A Nanobody Against a Bacterial SCP2 Domain

The binder covers a mostly helical face of a bacterial SCP2 domain-containing protein, where hydrophobic side chains lie among polar ones. All structures here are models, and whether an edit helps or hurts binding is a computed prediction, unchecked by experiment.

Target: MAVQFLSDEFMTQATAQLNNSDAFKTAISGLTLDVQFIVTDVPDGDTINYALTIADGNAEMSLTTLPDFDASITSAYETATSISRGELNTQMAFMTGKIKIGGNPSKLIMHQNVFVEFANALKTMDVEYAA

Starting nanobody: QVQLVESGGGVVQTGDSLMLSCTVSGHISNIIMSGWFRQTPRKQREFVAAIIAANDRTIYGNSVKGRFTVSRDNAKNMVYLRMNSLKPEDTAVYFCAVFSLGDDPLSWPFLVDYWGQGTQVTVSS

Folding the sequences together gives this model.
Amino acid sequence: MAVQFLSDEFMTQATAQLNNSDAFKTAISGLTLDVQFIVTDVPDGDTINYALTIADGNAEMSLTTLPDFDASITSAYETATSISRGELNTQMAFMTGKIKIGGNPSKLIMHQNVFVEFANALKTMDVEYAA
Amino acid sequence: QVQLVESGGGVVQTGDSLMLSCTVSGHISNIIMSGWFRQTPRKQREFVAAIIAANDRTIYGNSVKGRFTVSRDNAKNMVYLRMNSLKPEDTAVYFCAVFSLGDDPLSWPFLVDYWGQGTQVTVSS
Repeated sequence: MAVQFLSDEFMTQATAQLNNSDAFKTAISGLTLDVQFIVTDVPDGDTINYALTIADGNAEMSLTTLPDFDASITSAYETATSISRGELNTQMAFMTGKIKIGGNPSKLIMHQNVFVEFANALKTMDVEYAA
Repeated sequence: QVQLVESGGGVVQTGDSLMLSCTVSGHISNIIMSGWFRQTPRKQREFVAAIIAANDRTIYGNSVKGRFTVSRDNAKNMVYLRMNSLKPEDTAVYFCAVFSLGDDPLSWPFLVDYWGQGTQVTVSS
């Protein structure tokens, strides 16, 4: 069943996929890491804030603004949807400034395996985008 | 293949400045950024600094921000690290690194493809 991109259902399903991934669970063992995602220029003018929180061998994705985080990742809605659809390469988006990082960039750089397995775990989700 | 050769390491005193250089040679396509890591014998490798190929934006590890500057010279295929206000805790082997575009569209942008051999920097108190 397809879930709407960045919806509450998306966060619930993403959380389940992350915690059911043996590779991801191995990568986050012993890690405490909070990442704030900020998606701007949503078609209705809203900003979507969501977070990946990792602690005690578990991860959660939720529609929230964290009071404190290790790092942030900011992109426009069009960029986020294009990456999720595989239409825009994540590395190219970063290189051209369509993805911006904030907070402590070392936390994103030194934990690359976490984000590799994050992407792998979410790859199997059936995601629907607004027409 | 890509080869990375560092130079400029040495022994310096606390408060000194030093510049490291890295020669990048070989057939290099799809570089997204170049940078520097460092390692001491008893610690994991630490990110130091990187510069993005497309627009020369820079990223620094928090322990070196404000003291170190990464730069590059495209005409010479060189990457540099200028280290100011050096401290004993900066003592490490410094490695040049290149981050290349991966085949997977969801590849993490910080995945290092090529490493140099390393150059020793020792900061005496």

Numbering runs sequentially along each chain, without an antibody scheme. Each step edits the parent, the best design so far.

What does L106F do in CDR3? It gives a better predicted binder and is kept. Leucine lies against the target's A119 and K123, while phenylalanine keeps K123 and trades A119 for S84 and G86. The broad ring may suit the flat surface that a glycine leaves exposed.

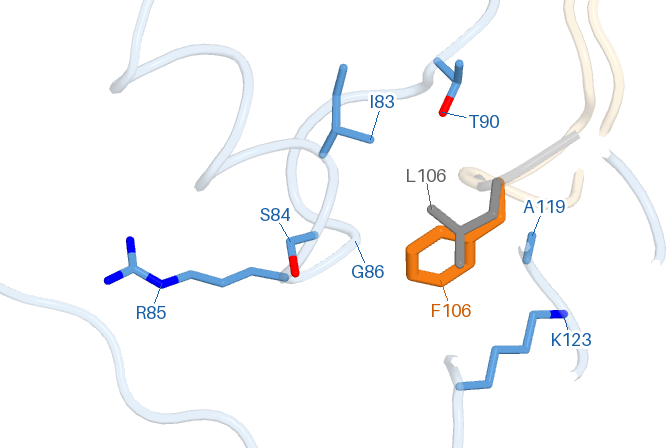
L106F near target S84, G86, A119 and K123, with the old side chain gray, the new one orange and the target blue. Only one of the repeated predictions is pictured each time, with dashes for its possible hydrogen bonds; the description keeps to bonds found in a majority of the models.

How does I52A fare in CDR2? The calculation disfavors it. Isoleucine touches target F94 and M95, but alanine reaches only M95, and the binder's A54 loses M95 too. Binder R57 gains a hydrogen bond to the backbone of target I99, apparently too little to repay the lost hydrophobic contact.

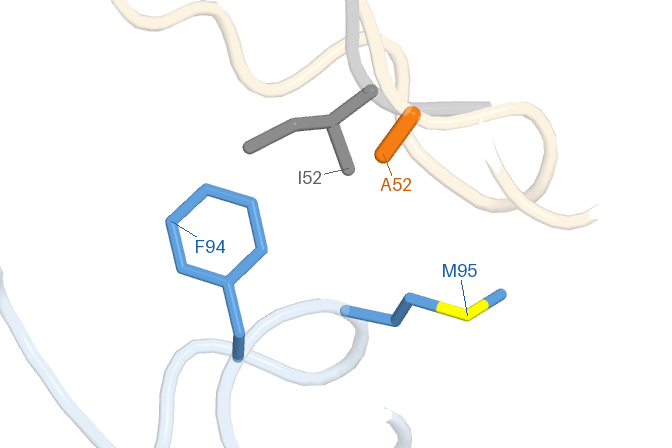
I52A beside target F94 and M95.

What happens with P105S and P109V together in CDR3? The variant is a far poorer predicted binder. In the parent, P105 touches target G86 and hydrogen-bonds through its backbone to T90, while P109 rests against T90, Q91 and F94. The variant cannot be placed reliably, so its contacts are unknown.

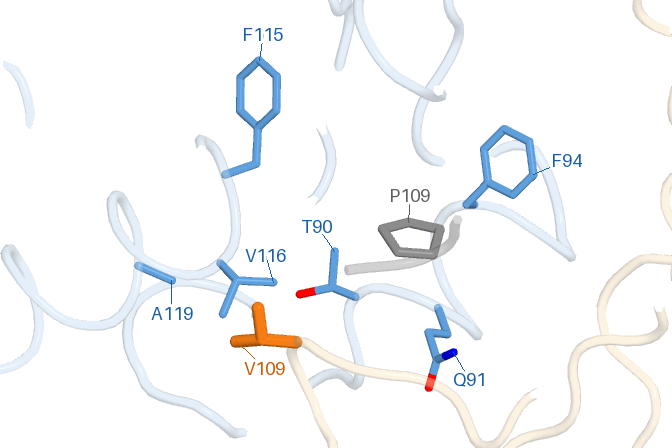
P109V laid onto the earlier design's pose, near target T90, Q91 and F94.

And with P105R and P109S? This pair is far inferior by the score, again without a trustworthy placement. Proline restricts the backbone, so these two may hold CDR3 in a shape that fits around target T90. Neither step separates their contributions.

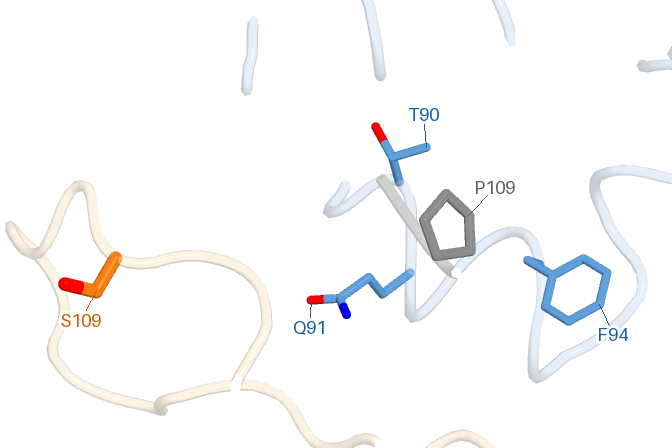
P109S laid onto the earlier design's pose, near target T90, Q91 and F94.

What follows from F99I and S107A in CDR3? They are predicted to boost binding, and both enter the parent. F99 has no steady target contact, whereas isoleucine grazes Q91. Alanine sits against Q91 as serine does. Binder D104 loses its salt bridge to target K123, and binder L111 loses target V116, so the contacts do not explain the gain.

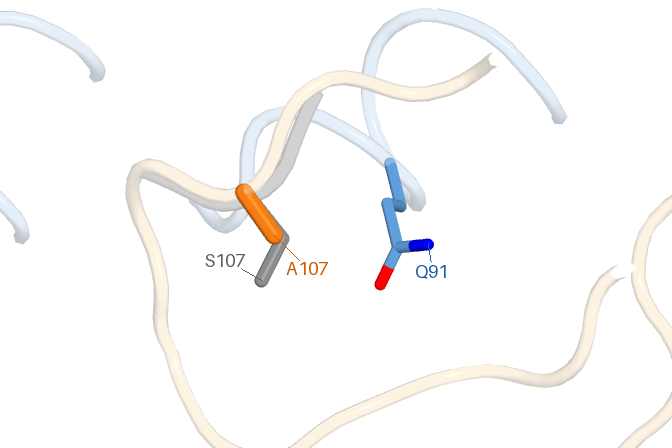
S107A beside target Q91.

How do G102S and V112F compare, also in CDR3? The calculation favors them, and both are carried forward. The backbone at 102 now hydrogen-bonds to target N89 as well as Q91. Phenylalanine at 112 brushes I109 in addition to Q112. Binder W108 gains a backbone hydrogen bond to Q91, while S100 loses one and L101 slips off that residue. The loop may settle more comfortably, though neither edit can claim the credit alone.

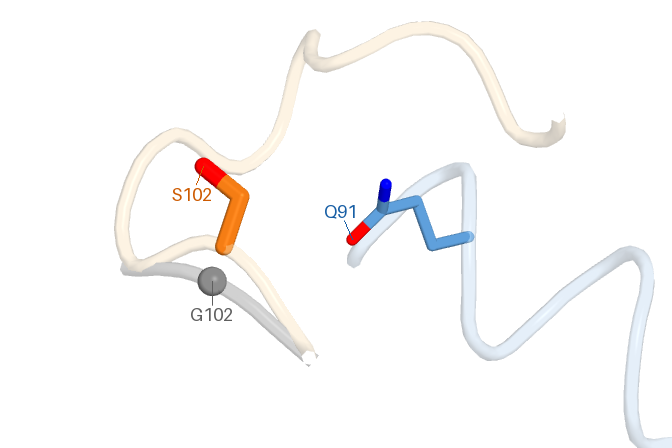
G102S beside target Q91.

What about F106L with F112Y? The result is a poorer predicted binder. Leucine touches target I83 and K123 but gives up S84 and G86, and binder P109 loses Q91. Position 112 gains a backbone hydrogen bond to target Q112. The decline fits the first step's preference for phenylalanine at 106, although tyrosine may contribute.

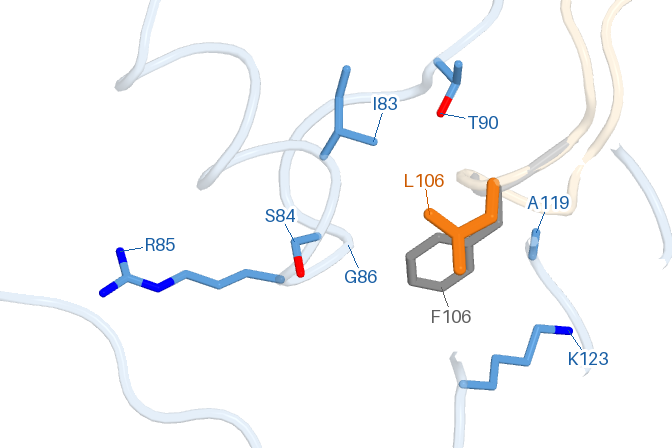
F106L near target I83, S84, G86 and K123.

Where does A53T in CDR2 leave the design? It is about level by the score, and the parent stays. Neither alanine nor threonine makes steady contact with the target, which probably explains the indifference.

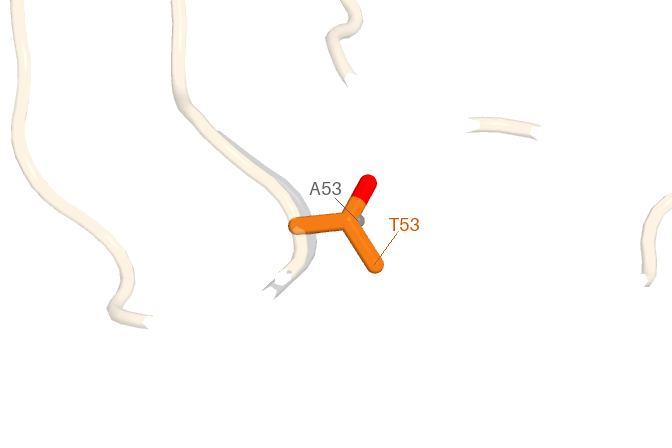
A53T, with no target residue close enough to draw.

What comes of I59F in CDR2 with A107V in CDR3? They are predicted to diminish binding. Isoleucine touches target F94 and P105, while phenylalanine keeps only F94. Valine still meets target Q91, and binder L101 regains it, but W108 loses its backbone hydrogen bond there. Either larger side chain could be disturbing the fit.

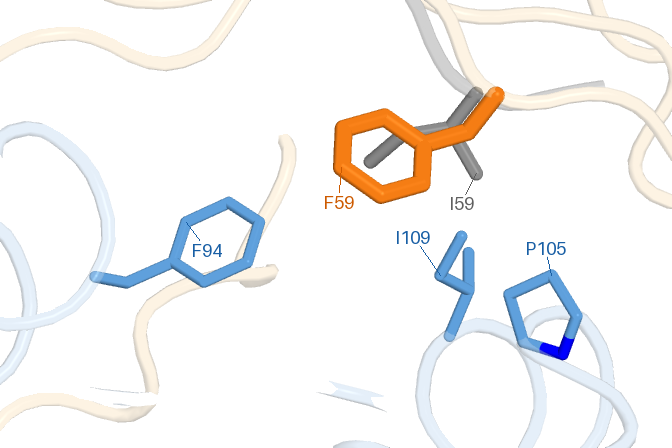
I59F near target F94, P105 and I109.

How are D104Q and F112L received in CDR3? The calculation strongly disfavors them. In the current parent, D104 again forms a salt bridge with target K123. Neutral glutamine cannot, and makes a backbone hydrogen bond to N89. Binder F106 shifts from K123 to I83, and leucine at 112 only brushes Q112. Losing the charge is a plausible cause, but the edits are not separated.

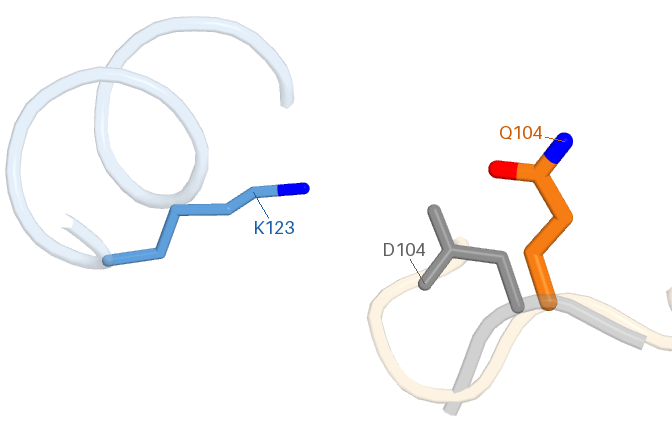
D104Q beside target K123.

What does S100T change in CDR3? Predicted binding is essentially unchanged, and the edit is not kept. Serine and threonine both just skim target Q91, so the extra methyl seems to have little to meet.

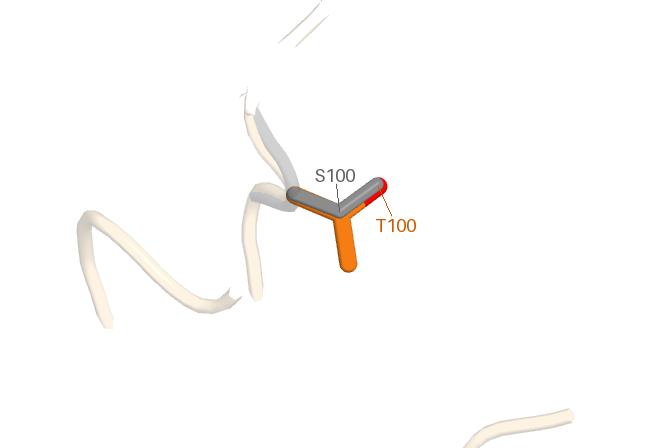
S100T, with no target residue close enough to draw.

And S100E? It too ties with the parent, which stays. Glutamate makes the same faint contact with target Q91, and binder F106 loses K123 at no evident cost. This peripheral position appears to tolerate added length and charge.

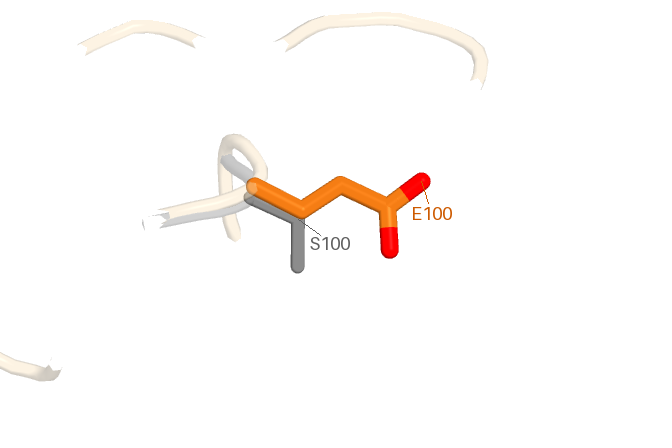
S100E, with no target residue close enough to draw.

What is the effect of R57N in CDR2 with F106V in CDR3? The variant is far inferior by the score. Arginine hydrogen-bonds to the backbone of target F94, while the shorter asparagine finds no steady partner. Valine leaves S84, G86 and K123 and only grazes I83, T90 and A119. Binder P109 also loses Q91. Shortening either side chain could account for the decline.

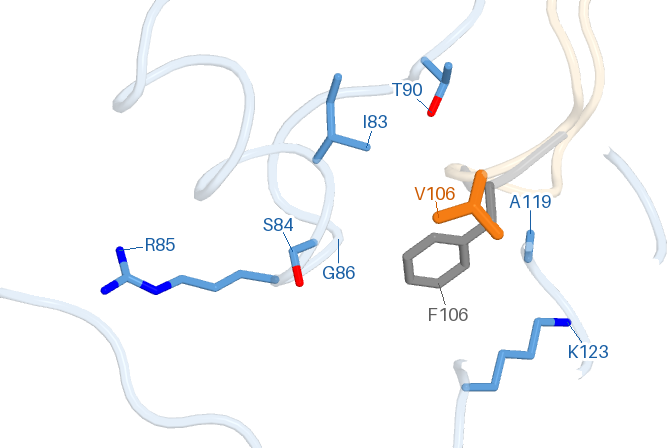
F106V near target I83, S84, G86, T90, A119 and K123.

How does F106D with F112L turn out? It is predicted to diminish binding sharply. Aspartate loses the ring's contacts and merely brushes target I83 and T90, while binder M33 loses F94. The gains, including backbone hydrogen bonds from binder 104 to target N89 and from 111 and 112 to Q112, do not compensate. A small charged group probably replaces a ring poorly here, though F112L may share the blame.

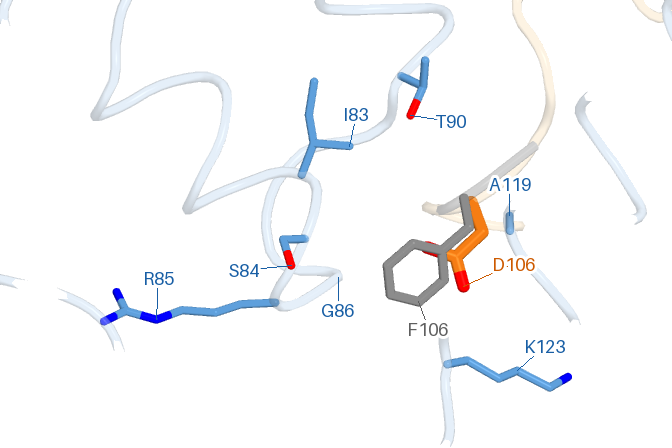
F106D near target I83, S84, G86, T90 and K123.

What does L101N do on its own in CDR3? It makes a much poorer predicted binder. Leucine lies against target M92, whereas asparagine loses that contact and only skims Q91. The two are similar in size, which suggests that the methionine needs a nonpolar partner.

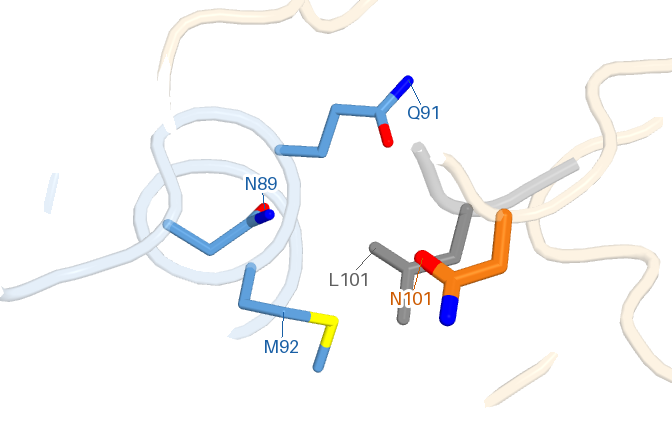
L101N near target N89, Q91 and M92.

What results from D104R with F106N? The calculation heavily disfavors the pair. Arginine replaces the salt bridge to target K123 with a backbone hydrogen bond to N89, and its positive charge may repel the lysine. Asparagine only grazes I83 and T90. Binder I59 and L101 each gain a contact, but I52 loses M95 and W108 loses its hydrogen bond to L108, so the disturbance seems to spread.

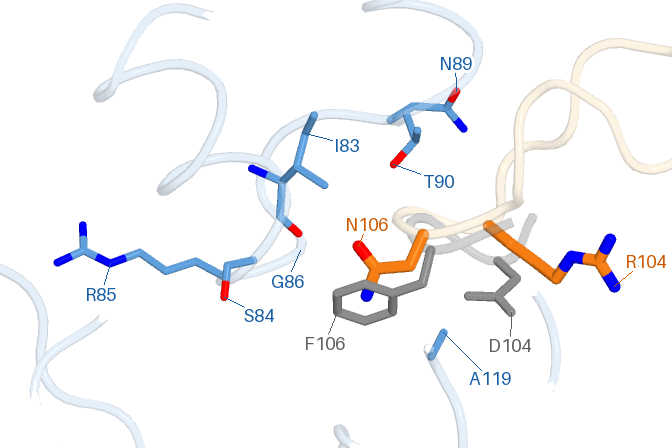
F106N and D104R near target I83, S84, G86, N89 and T90.

The best design comes from the sixth step and carries F99I, G102S, L106F, S107A and V112F. It is a far better predicted binder than the start, with a confidently modelled interface.

Final nanobody: QVQLVESGGGVVQTGDSLMLSCTVSGHISNIIMSGWFRQTPRKQREFVAAIIAANDRTIYGNSVKGRFTVSRDNAKNMVYLRMNSLKPEDTAVYFCAVISLSDDPFAWPFLFDYWGQGTQVTVSS

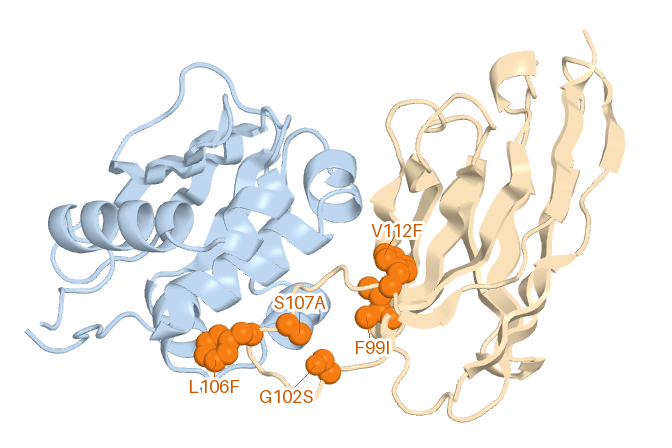
The final complex, with the target pale blue, the binder pale orange and the changed side chains as orange spheres.

So what does this target want? The predictions favor hydrophobic partners for its M92, F94 and M95, most clearly leucine at binder position 101 and isoleucine at 52. They also favor phenylalanine at 106, against target S84 and G86. Binder W108 and F110 lie against target L108, and framework F37 and F47 cover I109 and M110, though none of these four is varied.

Evidence from paired edits supports keeping prolines at 105 and 109, aspartate at 104 facing target K123, arginine at 57 reaching the backbone of F94, and I59, I99, S102, A107 and F112. Positions 53 and 100 tolerate the replacements tried. The predictions argue against shrinking 52 or 106, making 101 polar, replacing both prolines, or trading nonpolar contact for extra hydrogen bonds.